# Antibody substitutions against an actinomycete cupin protein

The target was a cupin domain-containing protein from Actinomycetes.

Target sequence: MTIVVEFPPGDPGTPPHRHPGPAFGYVLEGEMVFELEGEPPRVLRAGDVFWEPGGDVIHYQDGNHRDDVPVKYTVTMFCDPDKPMLTLVEEDELARRASRRVPA

Starting Fv, with heavy (HC) and light (LC) chains each numbered sequentially: VH: QVQLVQSGAEVKKPGASVKVSCKASGYSFRLYQISWVRQAPGQGLEWMGWIYAYFRKTNYAQKLQGRVTMTTDTSTSTAYMELRSLRSDDTAVYYCARAGDNPFGGAGLWGRGTLVTVSS VL: DIQMTQSPSSVSASVGDRVTITCRASQGVSLFLAWYQQKPGKAPKLLIYAASSLESGVPSRFSGSGSGTDFTLTISSLQPEDFATYYCQQLYYVPHTFGGGTKVEIK

Backbone model:
């Protein structure tokens, strides 16, 4: 499936979460902060692409880098239609996994 | 049970400050945005601002900039809204609300409100 | 700040009537629009998020539509428990402005 995600100006996005399967993204406008567990956060701009494997990998950041313009991006996800598209990661697990994050 | 429990009613004089608390229970407190909304007697709803503990981010209504401070204490799962330099037109019921877990917002969980009366 | 103009300011209706409330934003807010119901002495209750998505536990007689600047809340068949004040709220630009409210009264 493919969806368009929009975050208004200043919206930090979704708290740390997981997806059931792989996802590919394409930034349509604005600037996205993109961070996966094990990789440093990146700022993606219109025309940039991203990929994530899903499964056990924590997606830490997906929100708007800017306070003055919206961000929009597509997400194409290969997922089981009977499963939620994302699940939030609870605070105790975030604490246990914190050392796997890579500073910018 | 998921709930927001607010501190009790307060009576203040003009020029004073008030700090309203909002204790969350039943969910991962710092992973959700808390908004503050007030309602003067007989009037509509007025958005004041939001705080997002995980992201360490706040946004305030411009008309309240310089007079309002929103904070959290994650160890007690409590949000605070402090309004300074009170005026009589700050008399209102003050609500805390948790933003929804959808990307479009909307607050599905509300405190019962805290009446703050400012009178000379 | 975005102005949210809500119409009508009040409406008198009978049980079973269809009630339509509109909300107009002074700038486009995409789908970032919520509708709330508020009864006297109570906190607001979320009915609709994302302009048209029904909140869990809200009766299906409530529906929302619109995008951008023009939004509508419809109650298809008014029930006695539906007399209340209804507010829209945009959540695209800070401040997240509410409409002025629409009071629905039983005729």
């Amino acid at each position: 499936m493919t969806i368009v995600v929009e975050f208004p100006p200043g919206d930090p996005g979704t708290p740390p979460h997981r997806h059931p399967g792989p996802a590919f993204g394409y930034v349509l406008e604005g600037e996205m902060v993109f961070e996966l567990e094990g990789e440093p956060p990146r700022v993606l701009r219109a025309g940039d692409v991203f990929w994530e494997p899903g499964g056990d990998v924590i997606h830490y950041q997906d929100g708007n880098h800017r306070d003055d313009v919206p961000v929009k991006y597509t997400v194409t996800m290969f997922c089981d239609p009977d499963k939620p598209m994302l699940t939030l990661v609870e605070e105790d697990e975030l604490a246990r996994r914190a050392s796997r994050r890579v500073p910018a | 049970q998921v709930q927001l429990v607010q501190s009790g009613a307060e009576v203040k004089k003009p020029g004073a400050s008030v700090k309203v608390s909002c204790k969350a229970s039943g969910y991962s407190f710092r992973l959700y945005q808390i908004s503050w909304v007030r309602q003067a007697p007989g009037q509509g709803l007025e958005w004041m601002g939001w705080i997002y503990a995980y992201f360490r981010k706040t946004n305030y209504a411009q008309k309240l900039q310089g007079r309002v401070t929103m904070t959290t204490d994650t160890s007690t799962s409590t949000a605070y809204m402090e309004l300074r330099s009170l005026r009589s037109d700050d008399t209102a019921v003050y609500y805390c609300a948790r933003a929804g877990d959808n990307p479009f917002g909307g607050a599905g969980l509300w405190g019962r409100g805290t009446l703050v009366t400012v009178s000379s | 700040d975005i102005q949210m103009t809500q119409s009508p300011s009040s409406v008198s209706a009978s049980v079973g009537d269809r009630v339509t409330i509109t909300c107009r934003a002074s700038q486009g807010v995409s789908l970032f629009l919520a509708w709330y119901q508020q009864k006297p002495g109570k906190a607001p209750k979320l009915l609709i998020y994302a302009a048209s998505s029904l909140e869990s536990g809200v009766p299906s007689r409530f529906s929302g539509s619109g995008s951008g600047t023009d939004f509508t809340l419809t109650i298809s068949s008014l029930q006695p428990e539906d007399f209340a004040t209804y507010y829209c709220q945009q959540l695209y630009y800070v401040p997240h402005t509410f409409g002025g409210g629409t009071k629905v009264e039983i005729k």

All structures and binding effects here are computed predictions that only experiments could confirm.

## 1. HC F55Y

The first step added a hydroxyl to HC F55, a CDR-H2 residue that lay against P12, G13 and P15 in a proline-rich target loop. The modelled interaction became much weaker, and the starting Fv remained the working design.

The variant could not be placed reliably on the target. Prolines and glycine offer a largely nonpolar surface, so the hydroxyl may have crowded the loop or been buried without a partner.

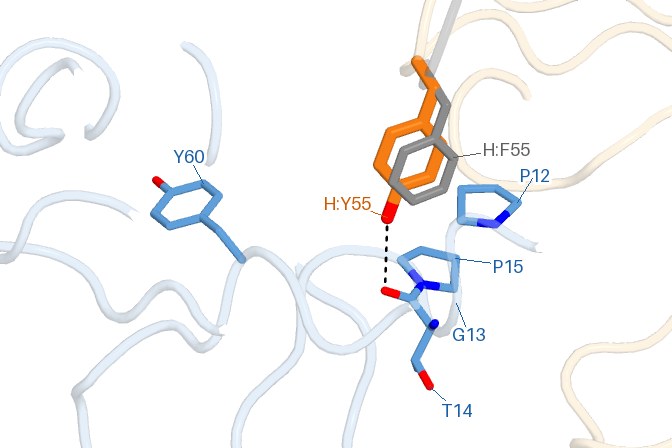
HC F55Y near target P12, G13, T14, P15 and Y60, with the old side chain gray, the new one orange and target residues blue. Each close-up shows one of several predicted models, with close polar atoms joined by dashes; some don't hold up in repeat predictions, and the text doesn't count them.

## 2. LC Y92M

In CDR-L3, LC Y92 hydrogen-bonded to target E6 and rested against E6, P8 and P70. Replacing it with methionine weakened the modelled interaction, and the substitution was dropped.

M92 retained only the P70 contact, and a new one between HC P103 and target F7 evidently did not compensate. A flexible chain probably covered this patch less well than a flat ring.

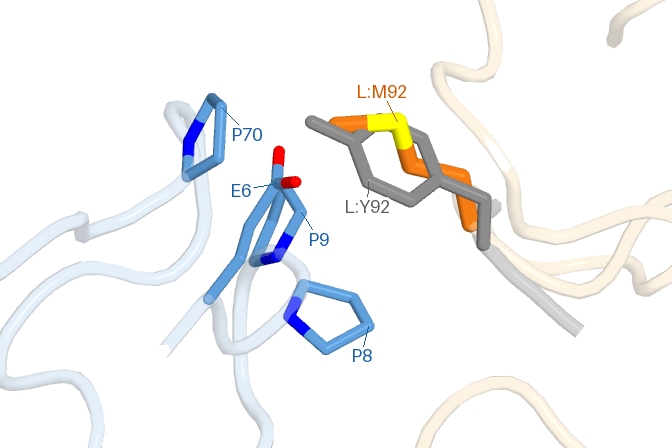
LC Y92M with target E6, P8, P9 and P70.

## 3. LC Y92V

Valine was next substituted for the same tyrosine, with its contacts to target E6, P8 and P70. This time the modelled interaction was far weaker, so Y92 stayed.

No dependable binding arrangement emerged. Short, branched valine presumably lacked even methionine's reach, suggesting that hydrophobicity alone was insufficient here.

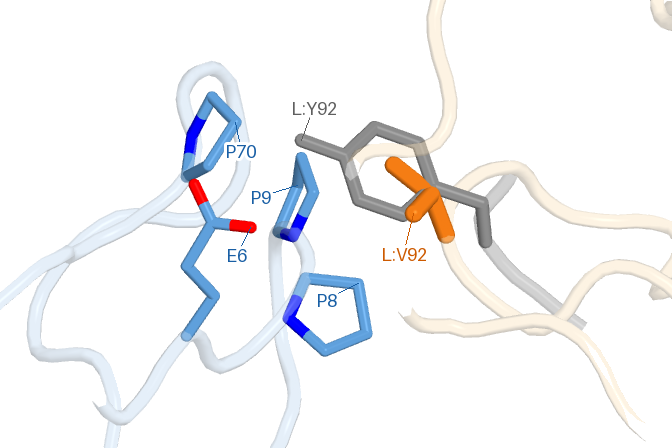
LC Y92V with target E6, P8, P9 and P70.

## 4. LC S30Y

LC S30, in CDR-L1, supplied another hydrogen bond to E6, which sits on a target strand. Exchanging it for tyrosine sharply weakened the modelled interaction, leaving the working design unchanged.

The Fv's position became uncertain. Tyrosine also carries a hydroxyl, but much farther from the backbone, and it probably could not reproduce serine's close approach to the carboxylate.

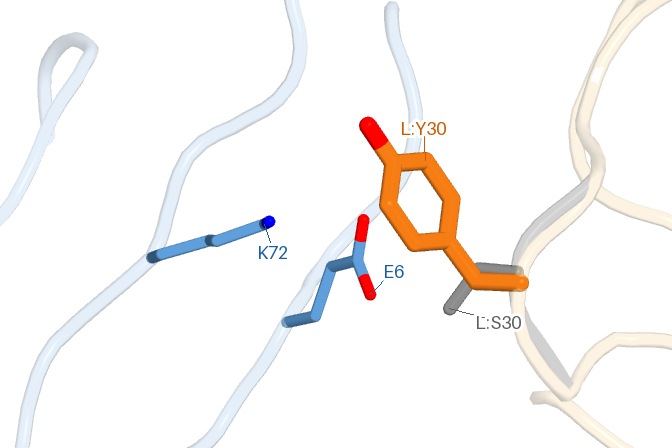
LC S30Y, overlaid on the earlier design's pose, near target E6 and K72.

## 5. HC Y52H and HC P103N

This step paired histidine at HC Y52, which contacted target P12 and P15 from CDR-H2, with asparagine at HC P103, a CDR-H3 residue without a persistent target contact. The modelled interaction came out much weaker, and neither was kept.

There was no trustworthy complex to inspect. A smaller, more polar ring may have suited the target prolines poorly, or losing the antibody's proline may have loosened CDR-H3; the two effects could not be separated.

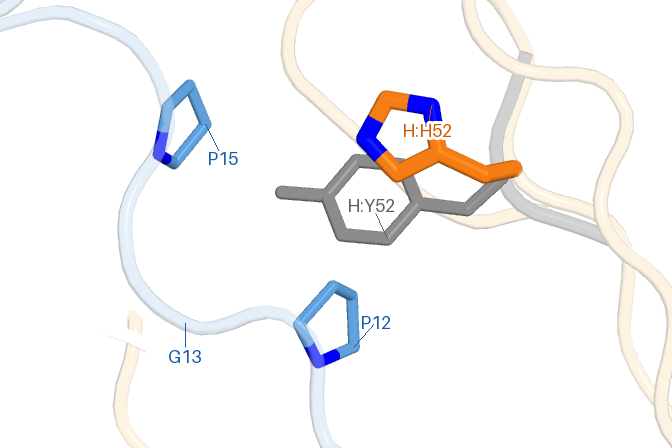
HC Y52H, overlaid on the earlier design's pose, near target P12, G13 and P15.

## 6. LC S30N and LC F32H

Two CDR-L1 residues changed together: LC S30, hydrogen-bonded to target E6, became asparagine, and LC F32, lying against target E6 and P8, became histidine. The pair greatly weakened the modelled interaction and was discarded.

Again the binding arrangement was unresolved. Both new residues can donate hydrogen bonds, but asparagine may have been too long, or histidine too polar beside P8.

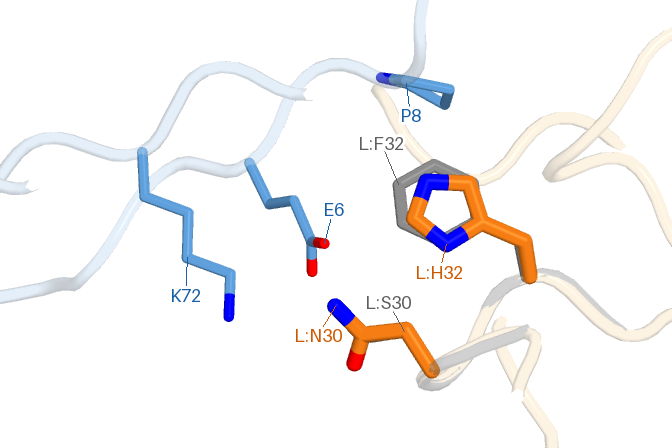
LC F32H and LC S30N, overlaid on the earlier design's pose, near target E6, P8 and K72.

## 7. HC L31W and LC S30H

Tryptophan replaced HC L31, which touched target P15 from CDR-H1, while histidine replaced LC S30, the hydrogen-bond partner of target E6. A much weaker modelled interaction followed, and the starting Fv was retained.

The variant had no well-defined placement. Since enlarging LC S30 alone had been damaging, histidine could have accounted for this, leaving tryptophan's own effect unknown.

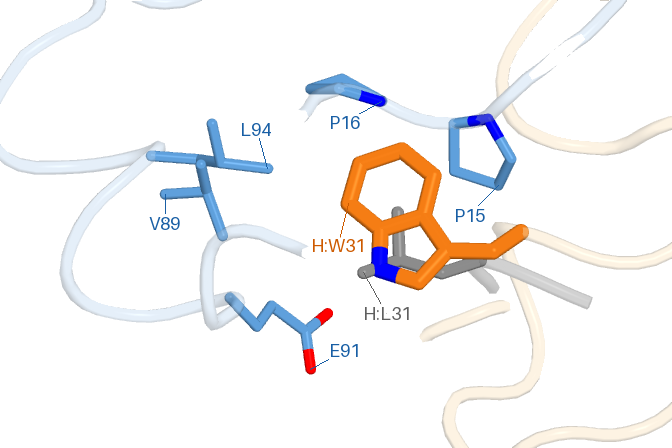
HC L31W with target P15, P16, V89, E91 and L94.

## 8. HC L31F

Here HC L31, whose only contact was target P15, changed to phenylalanine. The modelled interaction grew stronger, and this variant became the working design.

F31 kept P15 and also reached E91 and L94 in a target helix. Bridging loop and helix with a larger nonpolar side chain may have helped, although the hydrogen bond from HC S28 to target E90 disappeared, and HC Y52 no longer touched target P15.

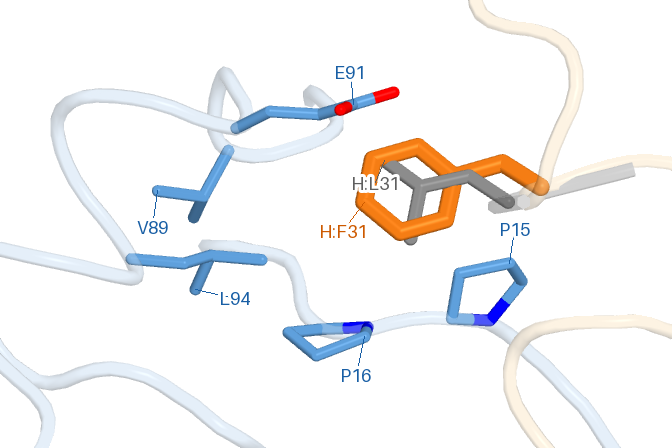
HC L31F with target P15, P16, V89, E91 and L94.

## 9. HC P103I

On the new working design, isoleucine replaced HC P103, which had no consistent contact with the target. The modelled interaction weakened considerably, so proline was retained.

I103 only grazed target V5 and F7. The contacts did not explain the loss; proline's restricted backbone may have been holding CDR-H3 in a useful shape.

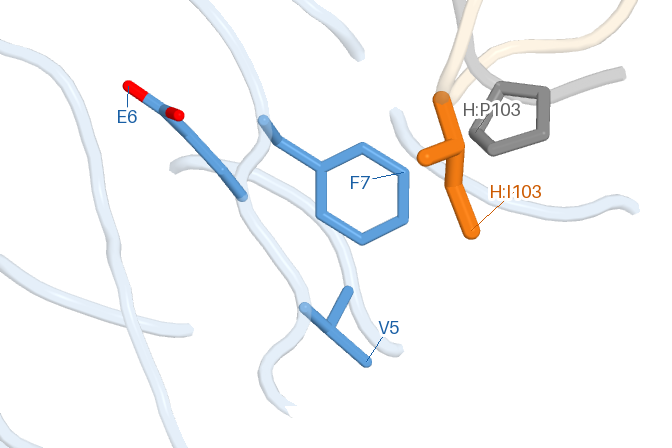
HC P103I with target V5, E6 and F7.

## 10. HC G106A

HC G106, another CDR-H3 residue without a lasting target contact, gained a methyl group by becoming alanine. This gave a weaker modelled interaction and was not carried forward.

A106 did not engage the target steadily either, so any explanation is indirect. The loop may have needed a backbone conformation that glycine adopts more easily.

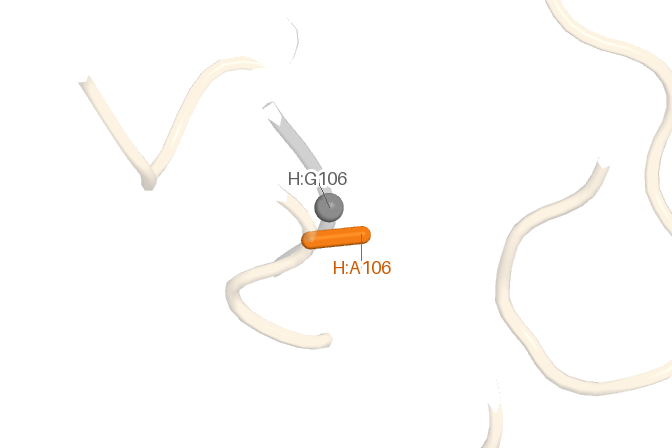
HC G106A, with no target residue close enough to be drawn.

## 11. HC Y52F and HC P103I

HC Y52, now touching only target P12, lost its hydroxyl, while HC P103, still without a regular partner, again became isoleucine. Together they left the modelled interaction far weaker, and both were rejected.

F52 contacted target P12 and P15, whereas I103 made no sustained contact. P103I alone had already caused a large loss, so this step said little about the Y52 hydroxyl.

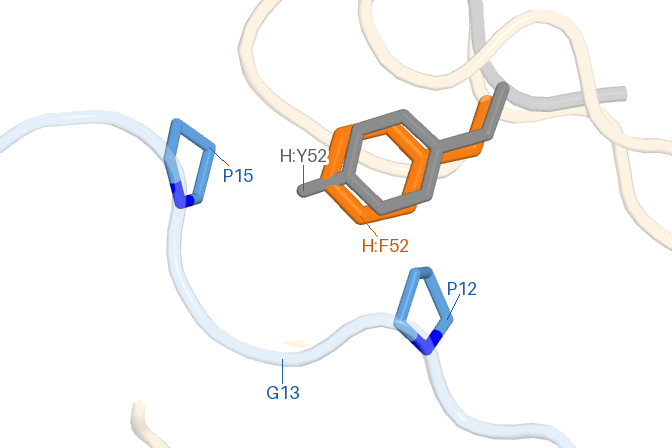
HC Y52F with target P12, G13 and P15.

## 12. HC F31M and LC Y92F

Methionine replaced HC F31, which spanned target P15, E91 and L94. Alongside it, phenylalanine replaced LC Y92, which hydrogen-bonded to target E6 and contacted E6, P8 and P70. The modelled interaction strengthened, and the working design took on both substitutions.

M31 touched only P15, and HC Y52 regained its own P15 contact. F92 gave up the hydrogen bond but kept the other contacts and added target P9. Given the losses with methionine and valine, the ring at LC 92 appeared more important than its hydroxyl, although this step could not assign the gain to either substitution.

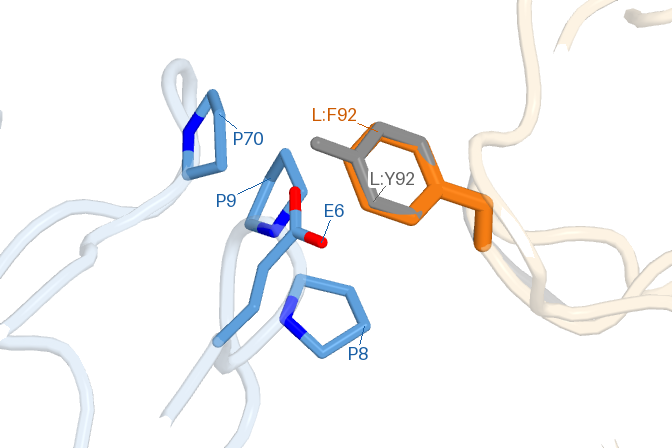
LC Y92F with target E6, P8, P9 and P70.

## 13. HC P103I

With HC M31 and LC F92 in place, isoleucine was again substituted for HC P103, which still lacked a stable target contact. The result was a weaker modelled interaction, and the working design stood.

I103 found no steady partner. Losses in both backgrounds supported the idea that proline mattered through loop shape.

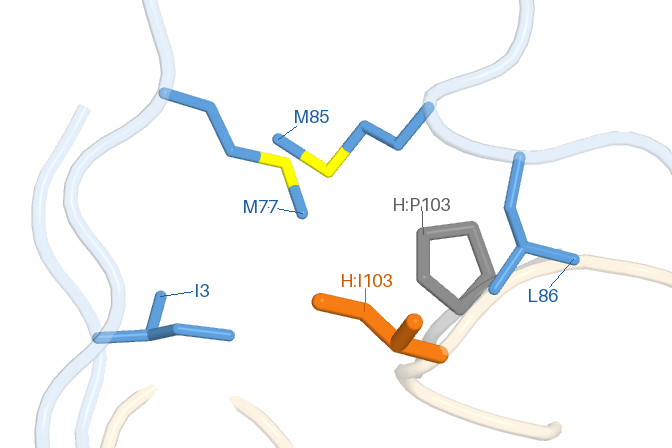
HC P103I, with the previous binder overlaid on the new pose, near target I3, M77, M85 and L86.

## 14. HC M31F

HC M31, in contact with target P15, was returned to phenylalanine while LC F92 remained. The modelled interaction got weaker, so methionine stayed.

F31 once more reached target P15, E91 and L94, but HC Y52 lost P15 again. This isolated an advantage for methionine in this background, despite its fewer contacts. Phenylalanine had improved on leucine, yet flexible methionine perhaps filled the space while letting Y52 settle against the target loop.

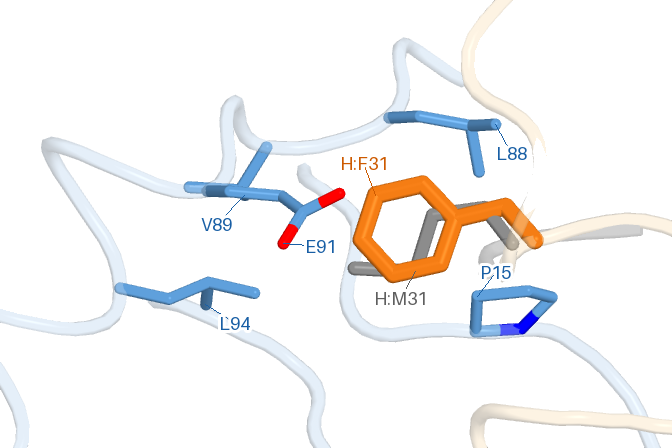
HC M31F with target P15, L88, V89, E91 and L94.

## 15. HC Y54L and LC S30A

Leucine replaced HC Y54, a CDR-H2 residue that lay against target P16 and by now hydrogen-bonded to target R101. Alanine simultaneously replaced LC S30, the partner of target E6. The modelled interaction weakened drastically, and neither substitution was adopted.

No reliable complex was obtained. Each substitution removed a hydrogen-bonding hydroxyl, and leucine also sacrificed a ring, so either or both could have been responsible.

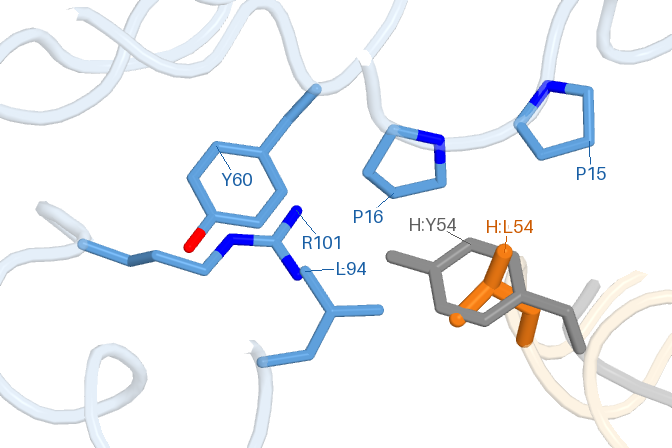
HC Y54L with target P15, P16, Y60, L94 and R101.

## The resulting design and the target's preferences

The best design came from step 12 and differed from the start by HC L31M and LC Y92F. Its modelled interaction was stronger than the starting Fv's, with moderate confidence in the predicted interface.

Final sequence: VH: QVQLVQSGAEVKKPGASVKVSCKASGYSFRMYQISWVRQAPGQGLEWMGWIYAYFRKTNYAQKLQGRVTMTTDTSTSTAYMELRSLRSDDTAVYYCARAGDNPFGGAGLWGRGTLVTVSS VL: DIQMTQSPSSVSASVGDRVTITCRASQGVSLFLAWYQQKPGKAPKLLIYAASSLESGVPSRFSGSGSGTDFTLTISSLQPEDFATYYCQQLFYVPHTFGGGTKVEIK

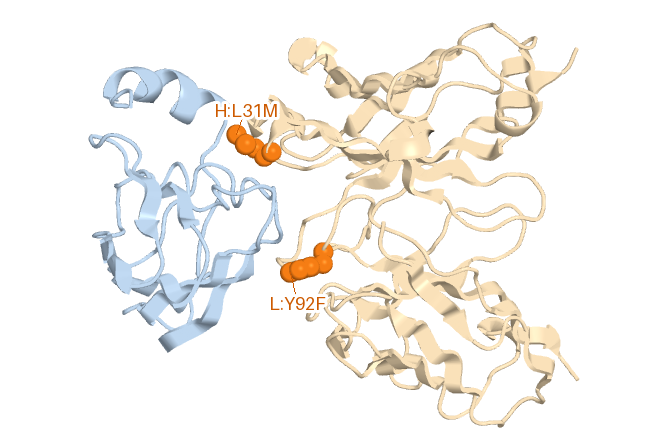
The whole final complex, with the target pale blue, the binder pale orange and side chains differing from the start shown as orange spheres.

The predictions favored aromatic rings against the target's prolines. HC Y52, Y54 and F55 covered the stretch from P12 to P16, while LC F32, F92 and Y93 covered P8, P9 and P70. The clearest preferences were for phenylalanine over tyrosine at HC 55 and for a ring at LC 92. Beside target P15, HC 31 did best with flexible, nonpolar methionine.

Polar contacts completed the modelled interface. LC S30 hydrogen-bonded to target E6, and every variant lacking this small hydroxyl residue fared much worse, though only tyrosine was tried alone. HC Y54 hydrogen-bonded to target R101. HC R30 and K57, never varied, formed salt bridges with target E91 and D67 respectively, and K57 also bonded to the target G10 backbone.

The predictions argued against bulk at LC 30, methionine or valine at LC 92, a hydroxyl at HC 55, and replacing HC P103 or G106, which seemed to serve the antibody's own loop without steadily touching the target.